User: The target is a YdhG-like domain-containing protein from Bacteroidota, possibly just one domain of it, and the binder is a nanobody.

Target: MAKTDFRDIDAYHSSFSGEPLNRMQAIRELVHRVAPEAQEVISYQIPAFKIGKQFFIYYSGFKQHLSLSHPWSEALLQAFEPELKNLKVSKAAIQFPHDQPLPLDFIERLLQFRKQEVAEKS

Starting nanobody, numbered sequentially along the chain: QVQLVESGGGLVQAGGSLRLSCGASGTTDAIALMGWYRQASGKQRELVASILRSGRAKYADSVKGRFTISRDNAKNTVYLQMNSLKPEDTAVYYCKAYEIRRHTVNSYWGQGTQVTVSS

A model of the two together, with the target as the first chain:
Amino acid sequence: MAKTDFRDIDAYHSSFSGEPLNRMQAIRELVHRVAPEAQEVISYQIPAFKIGKQFFIYYSGFKQHLSLSHPWSEALLQAFEPELKNLKVSKAAIQFPHDQPLPLDFIERLLQFRKQEVAEKS
Amino acid sequence: QVQLVESGGGLVQAGGSLRLSCGASGTTDAIALMGWYRQASGKQRELVASILRSGRAKYADSVKGRFTISRDNAKNTVYLQMNSLKPEDTAVYYCKAYEIRRHTVNSYWGQGTQVTVSS
């Protein structure tokens, strides 16, 4: 319905149901497992996580896919070329179609890579 | 678990060449990406070049056509051939390796080797 300022991730999730919601719940849980120190925020009207003052990762739900978002480094894109070649990838987003399995093992490694990058810039 | 040992730095005149080497030792079976970064005095560390186990390489725009990264997977060694060196290439050069396993990602840095290009 109307997209307005969401107060938190729970409020954002409340506008979804079914598979998109289930996938976003899995991502939220995975982020907390990889980076228990991360703080939930809403930024650009979508879910985000911060570690300290740095943005760690964003995610957003769509009818046909889930997006993970960040201005990806060249090193990250190169390291995961095999996993990314069958996905829609831009400099700031990776799309995971709902009609394909959600590759949680790959997403975990991507989040771990991001965690290393955040640690290096602290 | 992984140790990186760099060599090949030094002083060279502008227009000259140097070849850097970085050997990886320890548990090296999961090293997916190796590369070179540099940090000039007072500047942020920047990626120079990186290379996958497959041999696919990427370069910073500032070094394309002048630097070549290569990798010997049997020796777990990465090389940076630096040609047509300029004073602005002066920096400490660091080797980096990313270890990527099913559920973990770790990175390792070398100690750095100084490259100084005199005019």

Where is the site?

Model: It spans two helical stretches of the target, Glu74 to Glu81 and Asp105 to Glu120, mixing acidic residues and glutamines with alanines and phenylalanines. All structures and binding changes here are computed predictions, not laboratory measurements.

User: What is predicted for binding with the nanobody swap Ala57→Ile?

Model: Decline, and a large one. Either side chain at this CDR2 position only grazes the target's Gln78. Elsewhere, the binder's Arg102 loses a backbone hydrogen bond to the target's Arg109, but the contacts don't clearly explain so large a drop.

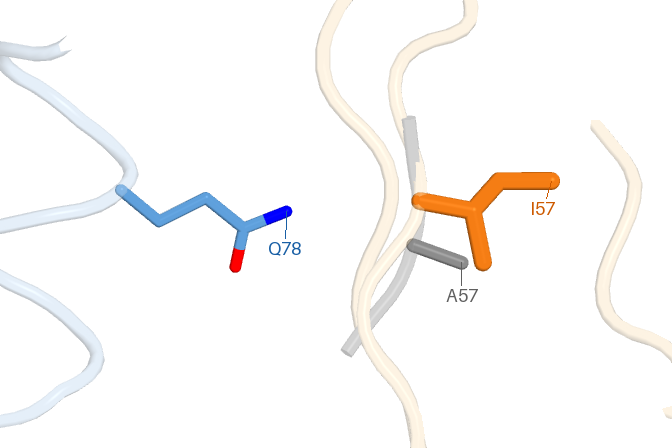
Ala57→Ile beside the target's Gln78, with the old side chain gray, the new one orange and target residues blue. Dashes in these pictures mark polar contacts in a single prediction; only those that persist from model to model count as bonds in the text.

User: Does Arg56→Glu disrupt association with the target?

Model: No, predicted association is about the same. In CDR2, a salt bridge to the target's Glu81 gives way to two neighboring negative charges. The backbone hydrogen bond to Gln78 survives, and the binder's Val105 gains one to the target's Gln116, which may compensate. Arg56 stays.

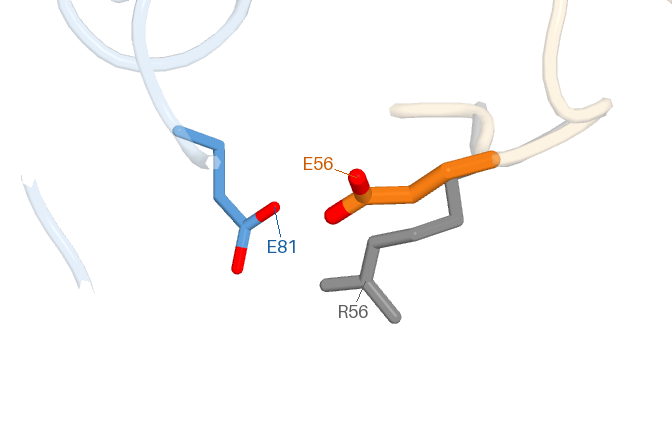
Arg56→Glu with the target's Glu81.

User: What does Tyr98→Gly do to the interaction?

Model: It is predicted to loosen it greatly. The CDR3 tyrosine rests against the target's Phe113, and glycine yields no reliable bound arrangement. Losing the ring probably removes an important aromatic contact.

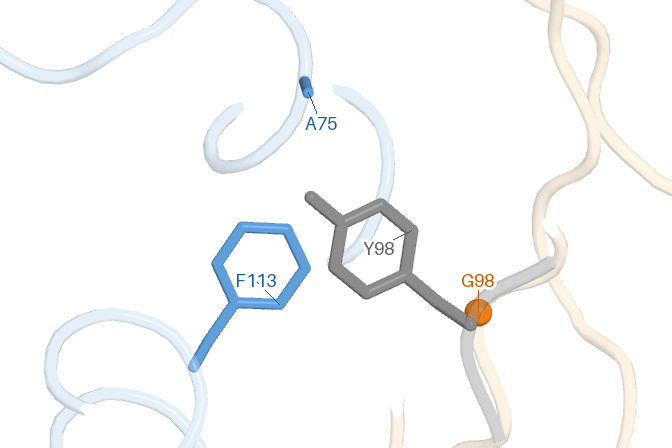
Tyr98→Gly with the target's Ala75 and Phe113.

User: How would you sum up Lys58→Arg?

Model: Neutral, as modelled. The CDR2 lysine pairs with the target's Glu74 and lies against Gln78. Arginine does both and adds a salt bridge to Glu81, without evident benefit, so Lys58 remains.

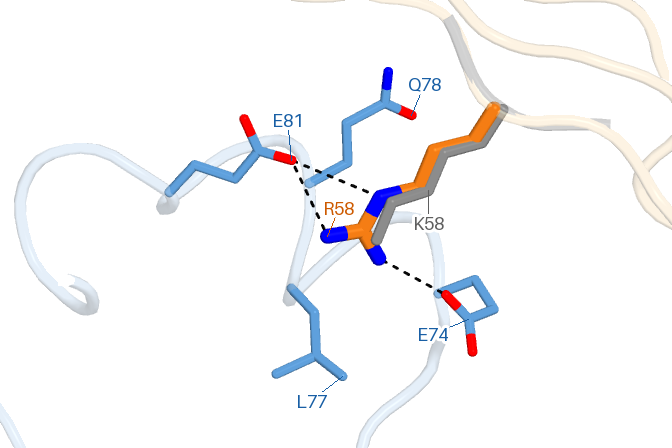
Lys58→Arg among the target's Glu74, Leu77, Gln78 and Glu81.

User: Is association disrupted by Leu33→His?

Model: Yes, severely, in the prediction. This CDR1 leucine nestles against the target's Ala75, Gln78 and Ala79, whereas the histidine variant has no dependable placement. A polar ring probably suits the two alanine methyl groups poorly.

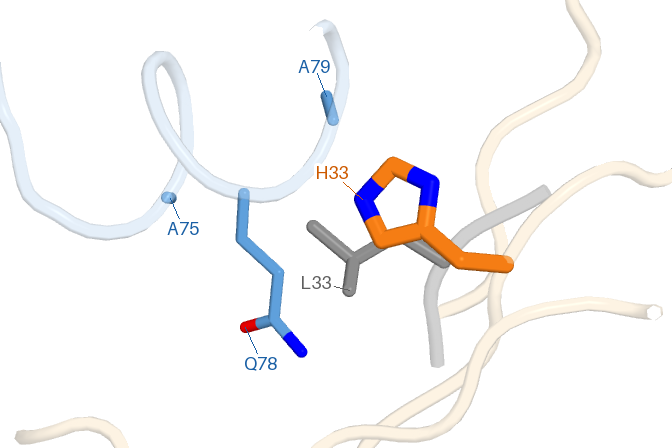
Leu33→His facing the target's Ala75, Gln78 and Ala79.

User: Say what Leu52→Tyr does to the interaction.

Model: It loosens the modelled interaction. Leucine in CDR2 touches the target's Gln78 and Glu81, while tyrosine meets Ala79 and Pro82 instead. The larger ring may not fit where leucine sits.

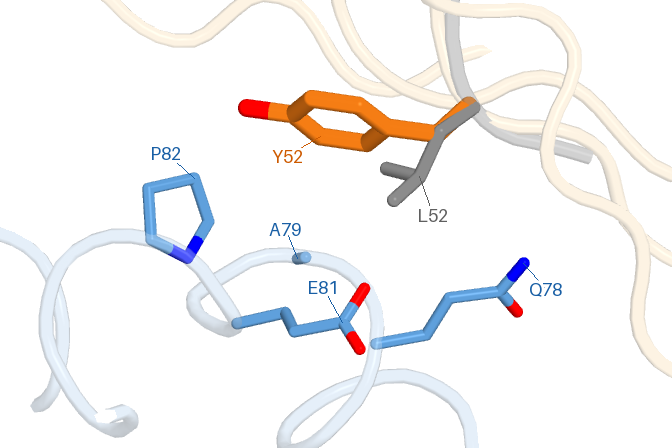
Leu52→Tyr near the target's Gln78, Ala79, Glu81 and Pro82.

User: What is the short verdict on Asn106→Asp?

Model: No real change in predicted binding. Both residues at this CDR3 position merely brush the target's Gln116, so the added charge probably has little to act on. The starting design is still the current lead.

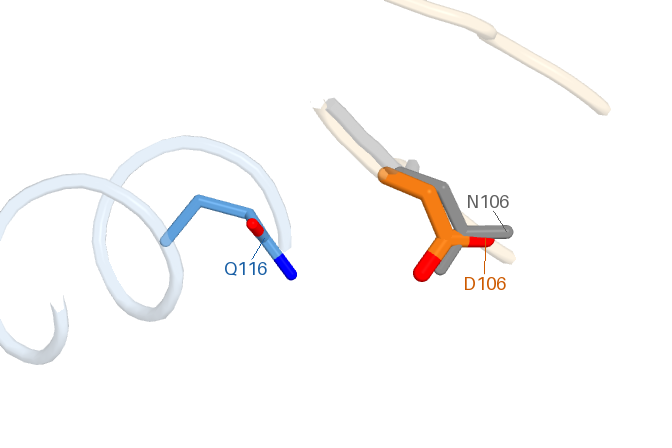
Asn106→Asp beside the target's Gln116.

User: Does Ser50→Arg interfere with association?

Model: No, it promotes predicted association, and this variant becomes the current lead. Arginine keeps serine's hydrogen bonding to the target's Gln78, and its longer side chain reaches from CDR2 to Ala75.

Contacts shift elsewhere too. The binder's Ile100 gains contact with Phe113, His103 a backbone hydrogen bond to Gln112, and Ser107 closer contact with Gln116. The binder's Arg102 and Val105 lose contacts with the target's Arg109, and framework Trp109 loses its hydrogen bond to Glu120. The benefit may therefore include a broader resettling.

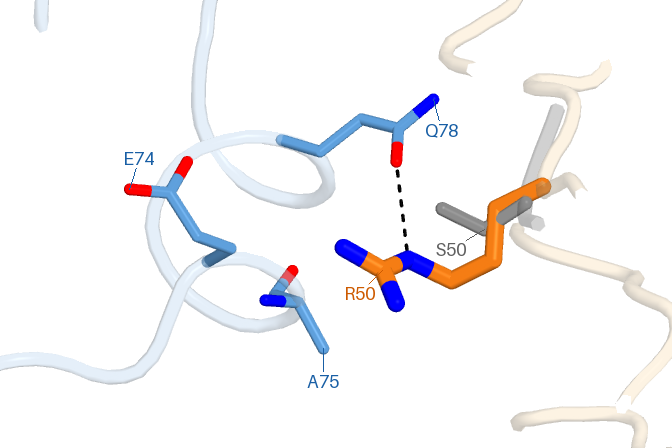
Ser50→Arg with the target's Glu74, Ala75 and Gln78.

User: With Arg50 in place, what does Tyr98→Asp do?

Model: It sharply loosens the predicted interaction, leaving no trustworthy bound structure. Like glycine, aspartate cannot supply tyrosine's broad contact with the target's Phe113, and it also brings negative charge to an acidic surface. The two trials together suggest that the ring matters.

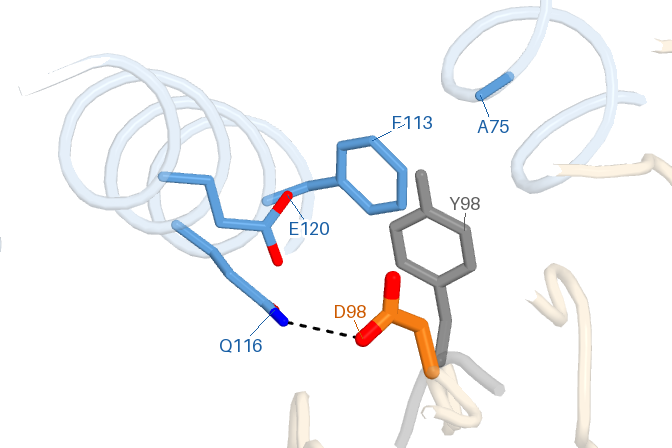
Tyr98→Asp with the target's Ala75, Phe113, Gln116 and Glu120.

User: What is the consequence of Leu52→Phe?

Model: Decline, a steep one, by prediction. Leucine in the current lead leans on the target's Gln78, but with phenylalanine the nanobody finds no convincing position. Phenylalanine lacks tyrosine's hydroxyl, so ring bulk is the likelier shared problem.

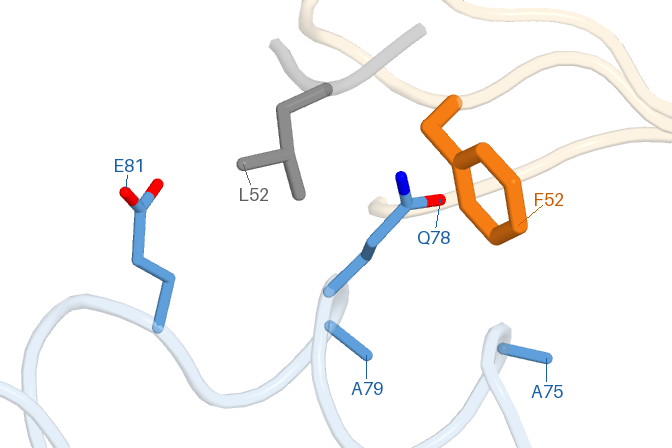
Leu52→Phe near the target's Ala75, Gln78, Ala79 and Glu81.

User: Does Ile100→Arg disrupt association?

Model: Yes, predicted association suffers badly. This CDR3 isoleucine fits against the target's Phe80, Arg109 and Phe113, and the arginine variant cannot be placed reliably. A long, charged side chain probably suits neither the two hydrophobic rings nor the positive neighbor.

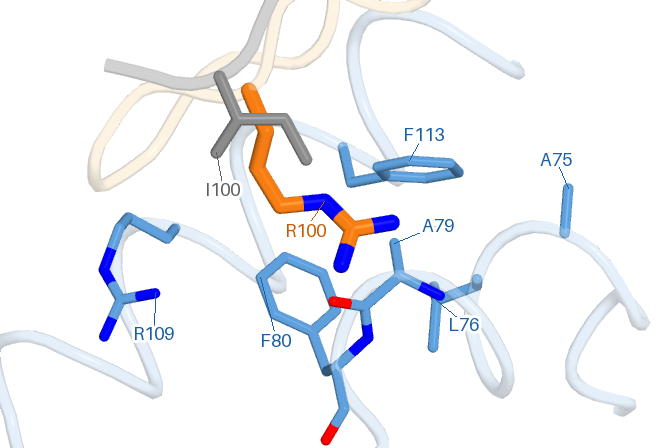
Ile100→Arg, overlaid on the earlier design's pose, with the target's Ala75, Leu76, Ala79, Phe80, Arg109 and Phe113.

User: How does Leu52→Thr affect the interaction?

Model: It tightens the predicted interaction, and Thr52 joins Arg50 in the current lead. Threonine touches the target's Gln78 just as leucine does, so no new contact explains the gain. Given the two aromatic swaps here, a compact side chain may simply sit more comfortably.

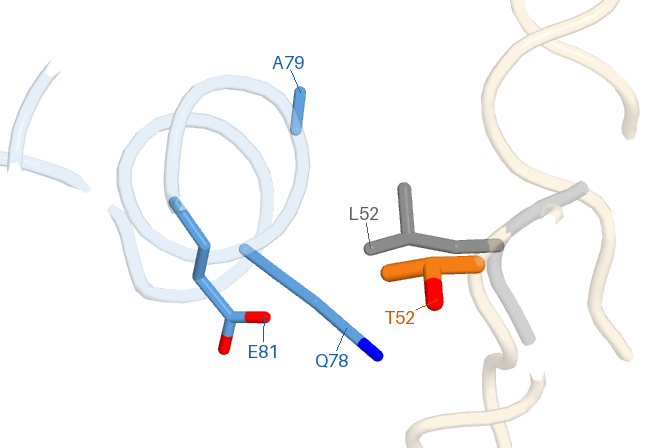
Leu52→Thr near the target's Gln78, Ala79 and Glu81.

User: Describe the consequence of Ser107→Phe.

Model: Improvement, in predicted binding, so it is carried forward. The CDR3 serine hydrogen-bonds to the target's Gln116 and Glu120. Phenylalanine gives up those bonds but spreads across Phe113, Gln116, Glu117 and Glu120, probably burying more surface against the aromatic ring and the carbon stems of the polar residues.

The binder's Tyr98 also takes over contact with Ala75 from Leu33, Val105 gains a backbone hydrogen bond to Gln116, and Trp109 recovers its bond to Glu120.

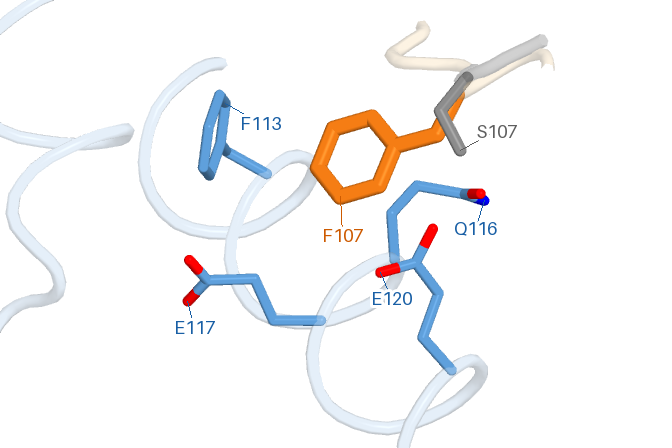
Ser107→Phe against the target's Phe113, Gln116, Glu117 and Glu120.

User: Does Arg102→Leu disturb association?

Model: No, modelled association is essentially unaffected. This CDR3 arginine forms a salt bridge with the target's Asp105 in the starting design, but in the current lead it only skims Asp105, Glu108 and Arg109, so there seems little to lose. Leucine rests against Asp105 without evident advantage, and Arg102 stays.

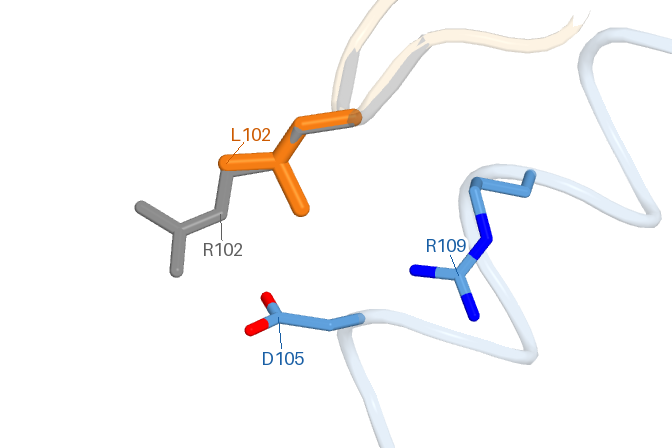
Arg102→Leu with the target's Asp105 and Arg109.

User: What does Ala57→Pro do to the interaction?

Model: Nothing notable; the predicted interaction holds, and Ala57 is kept. Proline, like alanine, hardly reaches the target's Gln78. The contacts don't reveal why it is tolerated and isoleucine isn't, though proline is more compact and the two swaps are made in different designs.

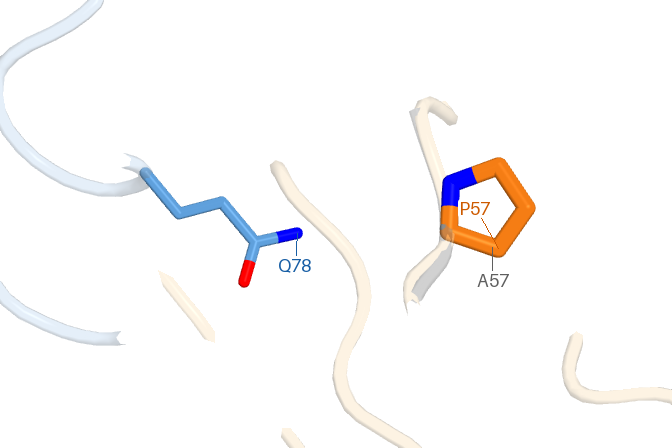
Ala57→Pro beside the target's Gln78.

User: Which design comes out best?

Model: The one carrying Ser50→Arg + Leu52→Thr + Ser107→Phe. It is predicted to bind far better than the start, with a confidently modelled interface.

Its sequence: QVQLVESGGGLVQAGGSLRLSCGASGTTDAIALMGWYRQASGKQRELVARITRSGRAKYADSVKGRFTISRDNAKNTVYLQMNSLKPEDTAVYYCKAYEIRRHTVNFYWGQGTQVTVSS

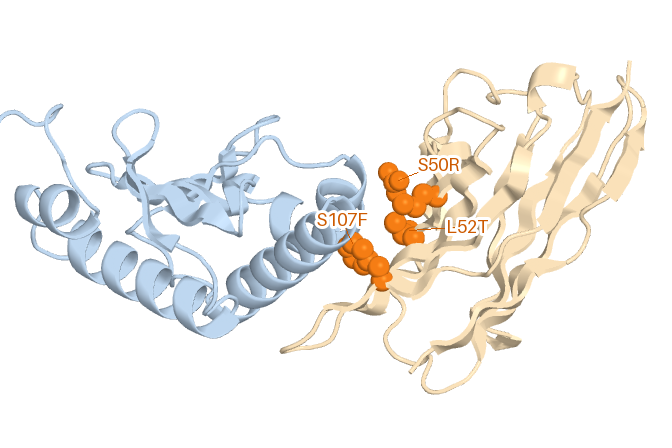
The whole final complex, with the target pale blue, the binder pale orange and side chains that differ from the start as orange spheres.

User: What does this target want from a binder?

Model: The predictions favor hydrophobic coverage around the target's Phe113, from the binder's aromatic Tyr98 and Phe107 and aliphatic Ile100, which also meets Phe80. On the other helix, they favor nonpolar Leu33 against Gln78 and Ala79, a long arginine at binder position 50 that hydrogen-bonds to Gln78 while reaching Ala75, and compact threonine at 52.

The binder's Lys96, His103, Val105 and Trp109 add contacts from Glu108 to Glu120, though no trial tests them. Binder positions 56, 58, 102 and 106 each tolerate the swap tried, and an extra salt bridge brings no automatic gain. The predictions argue against glycine or aspartate at binder position 98, arginine at 100, histidine at 33, isoleucine at 57 and aromatic rings at 52.